# Designing an antibody Fv against a DUF2218 protein

The target is a DUF2218 domain-containing protein from Actinomycetes, possibly just one domain of it: MTVLTSRADVPTEAPARYAKQLLSHLGRRTTWTTDGDTSSAEIAGGTGRVAVGDGVLTLVAEASDAETLGRVQHVLGSHLERFGQRSELTVTWTGDVAPGPTPPARGEHRRPAEHG

The starting Fv: VH: EVQLQESGPSLVKPSQTLSLTCSVTGDSLTRYLLSWIRKFPGNKLEYMGYIFNPDRANYHPSLKSRISITRDTSKNQYYLQLNSVTTEDTATYYCASAGQKVWGAGTTVTVSS VL: DIVLTQSPATLSVTPGDSVSLSCRASQSVDQDLHWYQQKSHESPRLLIKYVTELMSGIPSRFSGSGSGTDFTLSINSVETEDFGMYFCQQKYSDPLTFGGGTKLEIK

The predicted pose of the binder on its target:
């Protein structure tokens, strides 16, 4: 069984607040399990994780295939970027599915198809 | 091991621009957030704003029209500019790492004619 | 803006006394409340994050409690090195704000 994993470290002075917003919004359709500073849930057929650190919010996407991994990344990343729009938060993914090939223009939403 | 040190003028005239530098040693902060905080006479602290990768900044709303926080990753330096200063900008200015875990020593700036 | 009100403004004690410093928020800050110490001629130092989490190297005589709008920093058996200013900070809502501080001084 192969698990693809991707991570995004999002610098912010309000990591706990953005985590709470993300968990609350997505918790309408899934159940979050929290262990310490890390919360996990099924997202778009894969696993999403949200970890609160010092001045950073860490997102982790896990899935058995690249298309599902891309959907997890998109759900987590696009919602966080929307919540952090005034602060211009940007989610950049690393790991098994590399970030997209083209940087976005100022203020534009990231590619809608971040699927592999 | 991360060390921060502020530098810049100790005296600035009203209406001028206050420019400060935060020098970082012991680690690279290119992936981390750096913030500026000031302490007024009378021990009031104000969080001014921060900069993070990829060179985006967030500012206190009352300062947004006249503040700029930037960086030079090749020099491991961060900069604060505050335009159109008044005597009310007299304070000790600090830079601090993410989560305010490490603070610089601070630099006192007086705004006076 | 969320206003943090610290009381008392000054607390005069003898080493060995146990003390509590109050921080009250104008609206709920959940658990996003942090404590700093600033001694004379030093920079602030983070003591406690998220109400109760002691930073590495901070003596166990320091502790934090509270939630929502009411928070307390406790020092059991104050030592001479503890005198100085104590500030609370909220990171729940922008702009991030600090309390006005409590000065802990020798009686």
């Amino acid at each position: 069984m192969t698990v693809l994993t991707s991570r995004a470290d999002v610098p912010t002075e309000a990591p706990a607040r953005y985590a709470k917003q993300l968990l609350s919004h997505l918790g309408r359709r899934t159940t979050w399990t929290t262990d310490g500073d890390t919360s996990s849930a099924e997202i778009a057929g894969g696993t999403g994780r949200v970890a609160v650190g010092d001045g950073v919010l860490t997102l982790v996407a896990e899935a058995s295939d690249a298309e599902t991994l891309g959907r997890v990344q998109h759900v987590l990343g696009s919602h966080l970027e929307r919540f952090g729009q005034r602060s211009e938060l940007t989610v950049t993914w690393t790991g098994d599915v590399a970030p997209g090939p083209t940087p976005p223009a100022r203020g534009e939403h990231r590619r809608p198809a971040e699927h592999g | 091991e991360v060390q921060l040190q502020e530098s810049g003028p100790s005296l600035v005239k009203p209406s001028q621009t206050l420019s400060l530098t935060c020098s970082v040693t012991g680690d690279s902060l290119t992936r981390y957030l750096l913030s500026w905080i000031r302490k007024f006479p009378g021990n009031k602290l104000e969080y001014m704003g921060y900069i993070f990768n990829p060179d985006r900044a967030n500012y206190h709303p009352s300062l947004k029209s006249r503040i700029s926080i930037t960086r030079d990753t090749s020099k491991n330096q961060y900069y604060l500019q505050l335009n159109s200063v008044t005597t009310e900008d007299t304070a000790t200015y600090y830079c601090a790492s993410a989560g305010q875990k490490v603070w610089g020593a601070g630099t006192t700036v007086t705004v006076s004619s | 803006d969320i206003v943090l009100t610290q009381s008392p403004a000054t607390l005069s004690v003898t080493p060995g006394d146990s003390v509590s410093l109050s921080c009250r928020a104008s609206q709920s800050v959940d658990q996003d409340l942090h404590w700093y110490q600033q001694k004379s001629h030093e920079s602030p130092r983070l003591l406690i994050k998220y109400v109760t989490e002691l930073m590495s190297g901070i003596p166990s005589r320091f502790s934090g409690s509270g939630s929502g709008t009411d928070f307390t920093l406790s020092i059991n058996s104050v030592e001479t090195e503890d005198f100085g200013m104590y500030f609370c900070q909220q990171k729940y809502s922008d702009p991030l704000t600090f309390g006005g501080g409590t000065k802990l001084e020798i009686k």

The site centres on the target's Thr12–Ala14 loop, between a strand carrying Asp9 and Pro11 and a helix carrying Arg17 and Lys20. The target's Asp54–Gly55 loop and Arg86–Thr90 stretch complete it. Binder residues are marked VH or VL and numbered sequentially along each chain, not by an antibody scheme.

Each round tests one replacement against the parent sequence, the best design so far. All structures and outcomes here are model predictions, unverified by experiment.

## CDR-H2 and CDR-H3

Problem: What does VH R56L, in CDR-H2, do to the starting design?

Solution: Predicted affinity decreases sharply. VH Arg56 packs against target Glu88, forms a salt bridge with it, and hydrogen bonds to its backbone and to Thr90. Leucine offers neither charge nor side-chain hydrogen bonds, and the model finds no reliable complex.

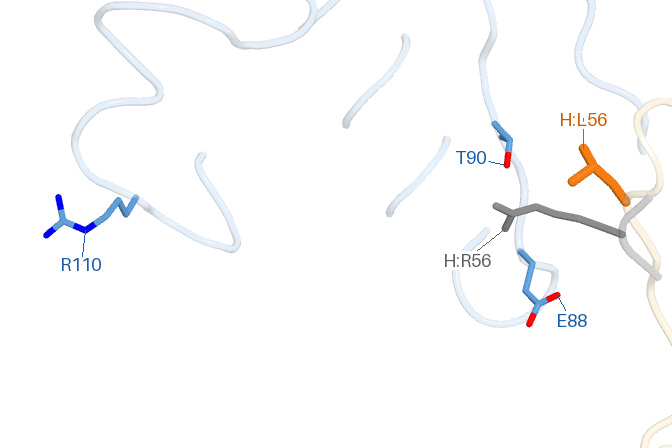
VH R56L near target Glu88 and Thr90, with the old side chain gray, the new one orange and target residues blue. These views use one predicted model apiece and draw its polar contacts as dashes; some don't hold up in repeat predictions, and the text doesn't count them.

Problem: How does VH G99P fare in CDR-H3?

Solution: It ranks far lower. VH Gly99 only grazes target Glu13, Asp54 and Gly55, yet with proline the binding pose becomes uncertain. The ring may crowd these residues or restrict a backbone that needs glycine's freedom.

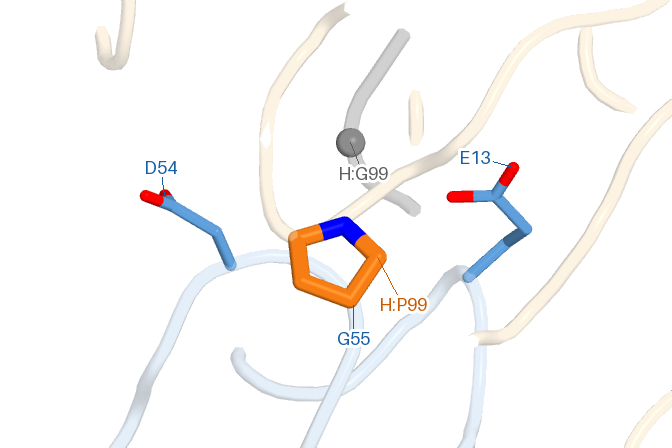
VH G99P laid onto the parent's pose, with target Glu13, Asp54 and Gly55.

Problem: What about a small polar residue in CDR-H2, with VH R56S?

Solution: The variant is much less likely to bind, by the model. Serine can hydrogen bond, but it is short and neutral, and no convincing pose emerges. Together with leucine, this suggests that target Glu88 and Thr90 call for arginine's reach and charged tip.

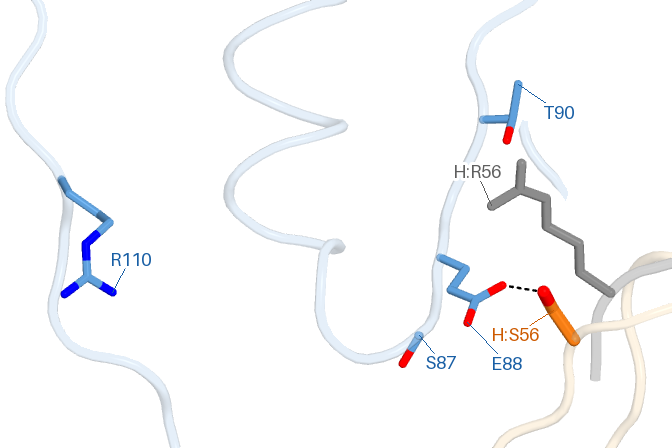
VH R56S with target Ser87, Glu88 and Thr90.

## The residues surrounding target Glu13

Problem: What happens with VL L96K in CDR-L3?

Solution: It is predicted to bind far more weakly. VL Leu96 packs against target Glu13, so an opposite charge might look attractive, but the model cannot place this variant with confidence. VL Lys91 already pairs with that glutamate, and a second lysine may be costly to bury.

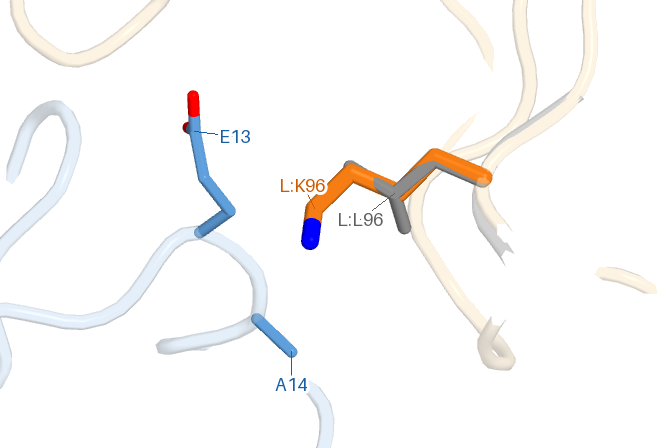
VL L96K superimposed on the parent's pose, with target Glu13 and Ala14.

Problem: Does VH G99K suit CDR-H3?

Solution: It ranks much lower. Although the glycine lies near target Glu13 and Asp54, both acidic, lysine yields no dependable pose. As with proline, space or backbone shape may be the obstacle.

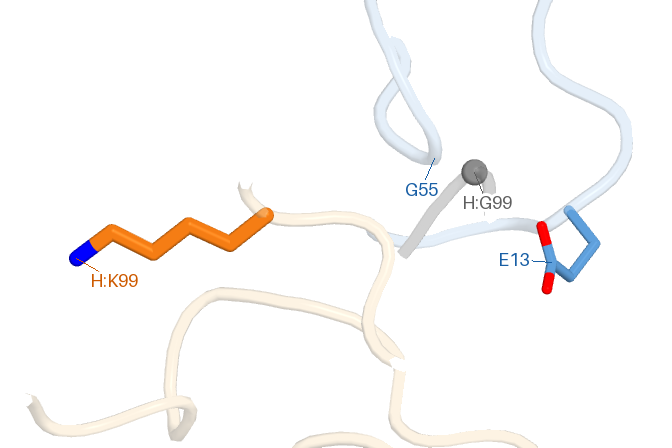
VH G99K overlaid on the parent's pose, with target Glu13 and Gly55.

Problem: What follows from VL K91Q in CDR-L3?

Solution: Predicted affinity decreases. VL Lys91 forms a salt bridge with target Glu13, which neutral glutamine cannot reproduce, and the pose is no longer well defined. The enclosed glutamate probably needs this countercharge.

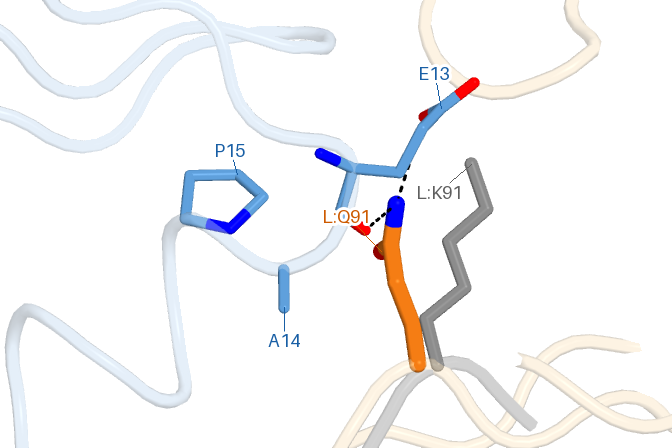
VL K91Q with target Glu13, Ala14 and Pro15.

Problem: How does VL L96V compare with the parent sequence?

Solution: It is predicted to bind much more tightly and becomes the new parent sequence. Valine packs against target Glu13 just as leucine does, so the contacts alone do not explain the gain. Given the lysine result, a compact nonpolar side chain may leave the glutamate room to settle among its polar partners.

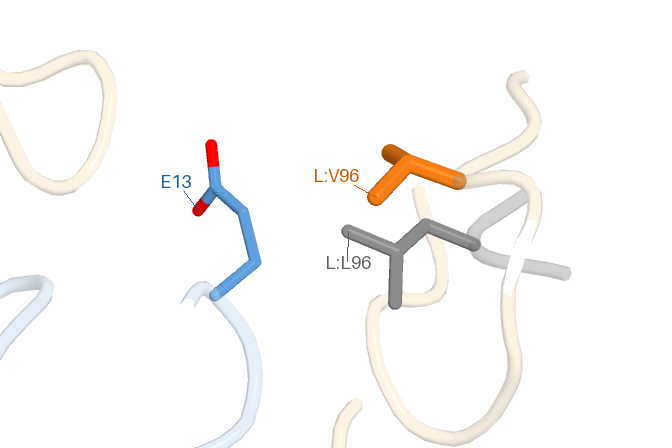
VL L96V beside target Glu13.

Problem: With VL Val96 in place, what does VL D32P do in CDR-L1?

Solution: The design ranks far lower. VL Asp32 makes only glancing contact with target Ala14 and Arg17, but proline leaves the model unsure of the complex. Losing a negative charge near the arginine or distorting the loop could be responsible.

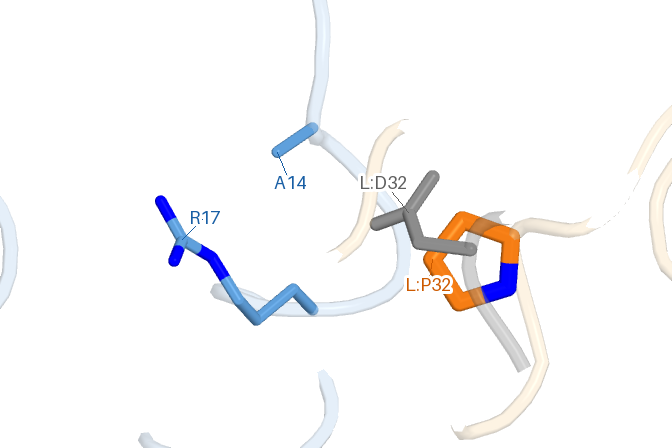
VL D32P with target Ala14 and Arg17.

Problem: What is the effect of VH S35Y, at the end of CDR-H1?

Solution: By the model, binding becomes much less likely. VH Ser35 just brushes target Glu13, and the tyrosine variant has no trustworthy pose. A large ring plausibly takes up space that the glutamate or neighbouring binder residues need.

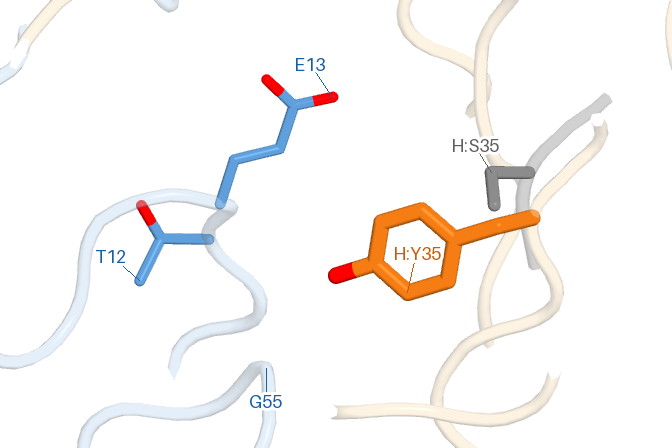
VH S35Y with target Thr12, Glu13 and Gly55.

Problem: How does the Fv respond to VH Y50I in CDR-H2?

Solution: Predicted affinity drops steeply. VH Tyr50 packs against target Glu13, whereas isoleucine gives no settled arrangement. A branched side chain may be a poor substitute for the flat aromatic wall beside the glutamate.

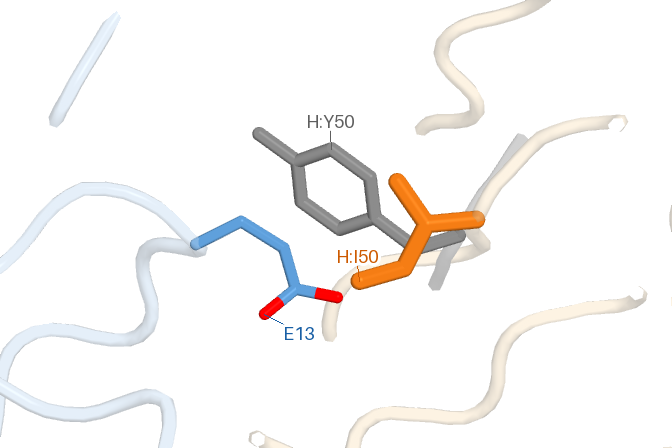
VH Y50I beside target Glu13.

Problem: What does a negative charge do in CDR-H3, with VH G99D?

Solution: It ranks far below the parent sequence. Here the glycine lightly touches target Asp54 and Gly55, and aspartate gives no credible pose. Repulsion may contribute, but proline and lysine also fare badly, so a shared problem of room or backbone geometry is the simpler inference.

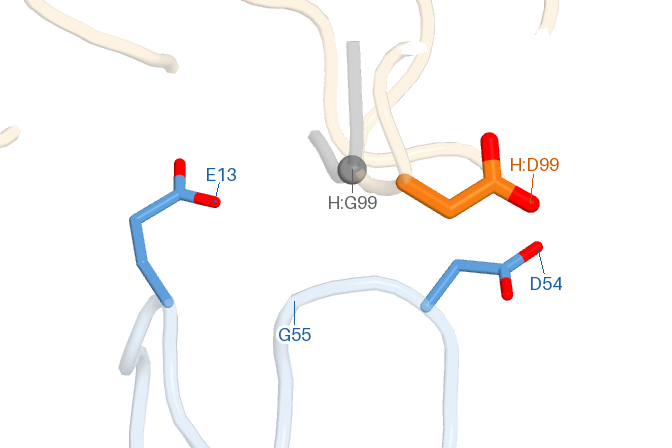
VH G99D with target Glu13, Asp54 and Gly55.

## The VH loops and the flanks of the site

Problem: What comes of VH N58R in CDR-H2?

Solution: Predicted affinity increases, and the replacement is carried forward. In the current parent sequence, VH Asn58 scarcely reaches target Ser87. The longer arginine packs against Ser87 and hydrogen bonds to the backbone of Arg86.

Elsewhere, VH Arg56 gains a hydrogen bond to the target's Glu88 backbone, VH Tyr32 packs against target Asp9, and a like-charge encounter between VH Arg31 and target Arg7 disappears. The benefit may therefore be spread across the interface.

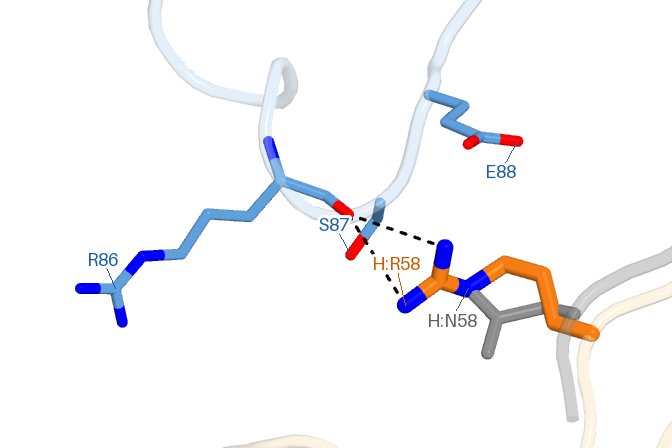
VH N58R with target Arg86, Ser87 and Glu88.

Problem: What does adding a hydroxyl through VH F52Y do to CDR-H2?

Solution: The variant is predicted to bind more weakly. Both rings pack against target Pro11, and the variant even adds packing of VH Leu33 on target Gly55 and VH Tyr50 on target Glu13. These contacts do not account for the loss, though the hydroxyl may be awkward to accommodate beside a nonpolar patch.

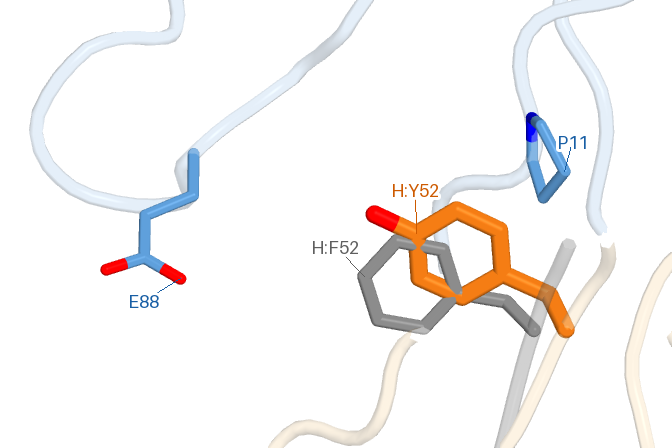
VH F52Y with target Pro11 and Glu88.

Problem: What about a larger ring in CDR-H1, with VH Y32W?

Solution: It ranks about the same, so the parent sequence stays. VH Tyr32 packs against target Asp9, Pro11 and Val56. Tryptophan keeps Asp9 and Val56 while VH Leu33 picks up Pro11, which looks like an even trade.

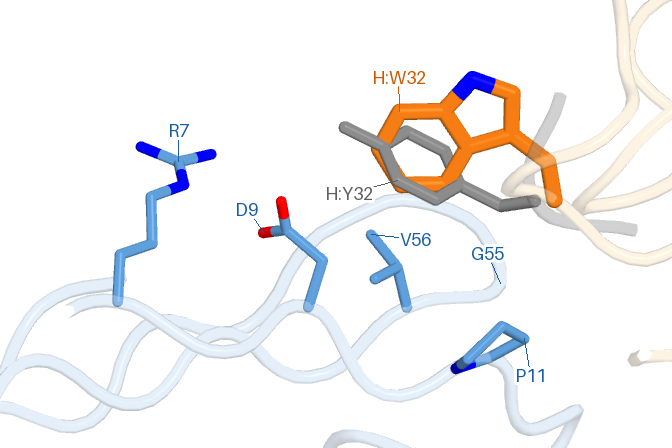
VH Y32W with target Asp9, Pro11 and Val56.

Problem: How does VH A98P affect CDR-H3?

Solution: It ranks higher and is kept. Alanine and proline both merely skim target Asp54 and Gly55, while VH Leu33 gains packing against target Pro11. Proline may steady the loop in a useful shape, although the direct contacts do not establish this.

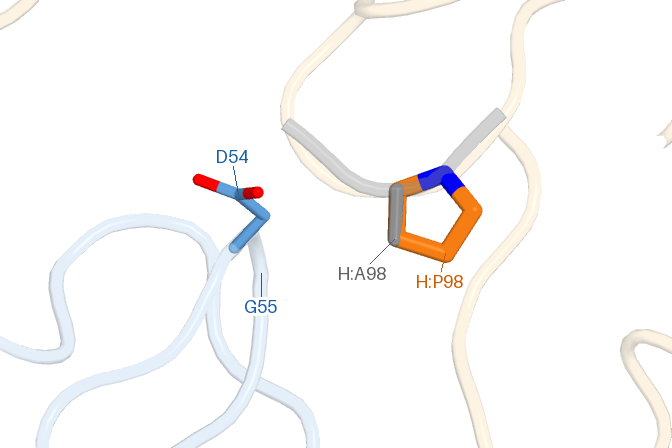
VH A98P with target Asp54 and Gly55.

## The whole interface

The best design combines VL L96V, VH N58R and VH A98P. It ranks far above the start and has a confidently predicted interface.

Its sequence: VH: EVQLQESGPSLVKPSQTLSLTCSVTGDSLTRYLLSWIRKFPGNKLEYMGYIFNPDRARYHPSLKSRISITRDTSKNQYYLQLNSVTTEDTATYYCASPGQKVWGAGTTVTVSS VL: DIVLTQSPATLSVTPGDSVSLSCRASQSVDQDLHWYQQKSHESPRLLIKYVTELMSGIPSRFSGSGSGTDFTLSINSVETEDFGMYFCQQKYSDPVTFGGGTKLEIK

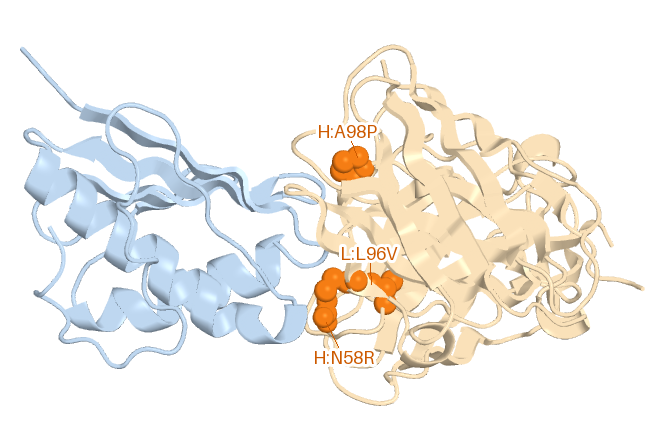
The final complex, with the target pale blue, the binder pale orange and side chains that differ from the start as orange spheres.

The predictions favor a close-fitting pocket for target Glu13. VL Lys91 supplies the positive charge, VH Tyr47 and Gln100 supply hydrogen bonds, and VH Leu33 and the compact VL Val96 supply packing. Nearby, the model prefers a small serine at VH 35 and an aromatic tyrosine at VH 50.

Along the target's Arg86–Thr90 stretch, it favors long, positive hydrogen-bond donors at VH 56 and 58. In the final complex, VH Arg56 bonds to the Glu88 backbone and Thr90, while VH Arg58 holds the salt bridge to Glu88. On the target's strands, Pro11 suits the nonpolar VH Phe52, and Val56 accepts either tyrosine or tryptophan at VH 32.

Further modelled salt bridges, not tested by replacement, join VH Lys101 and VL Lys49 to target Asp54, VL Asp30 to target Lys20, and VH Arg31 to target Asp9.

The predictions argue against neutralizing VH Arg56 or VL Lys91, adding lysine or bulk around target Glu13, and replacing VH Gly99. Proline is favored at VH 98 but not at VH 99 or VL 32, so even lightly touching positions need to be judged one at a time.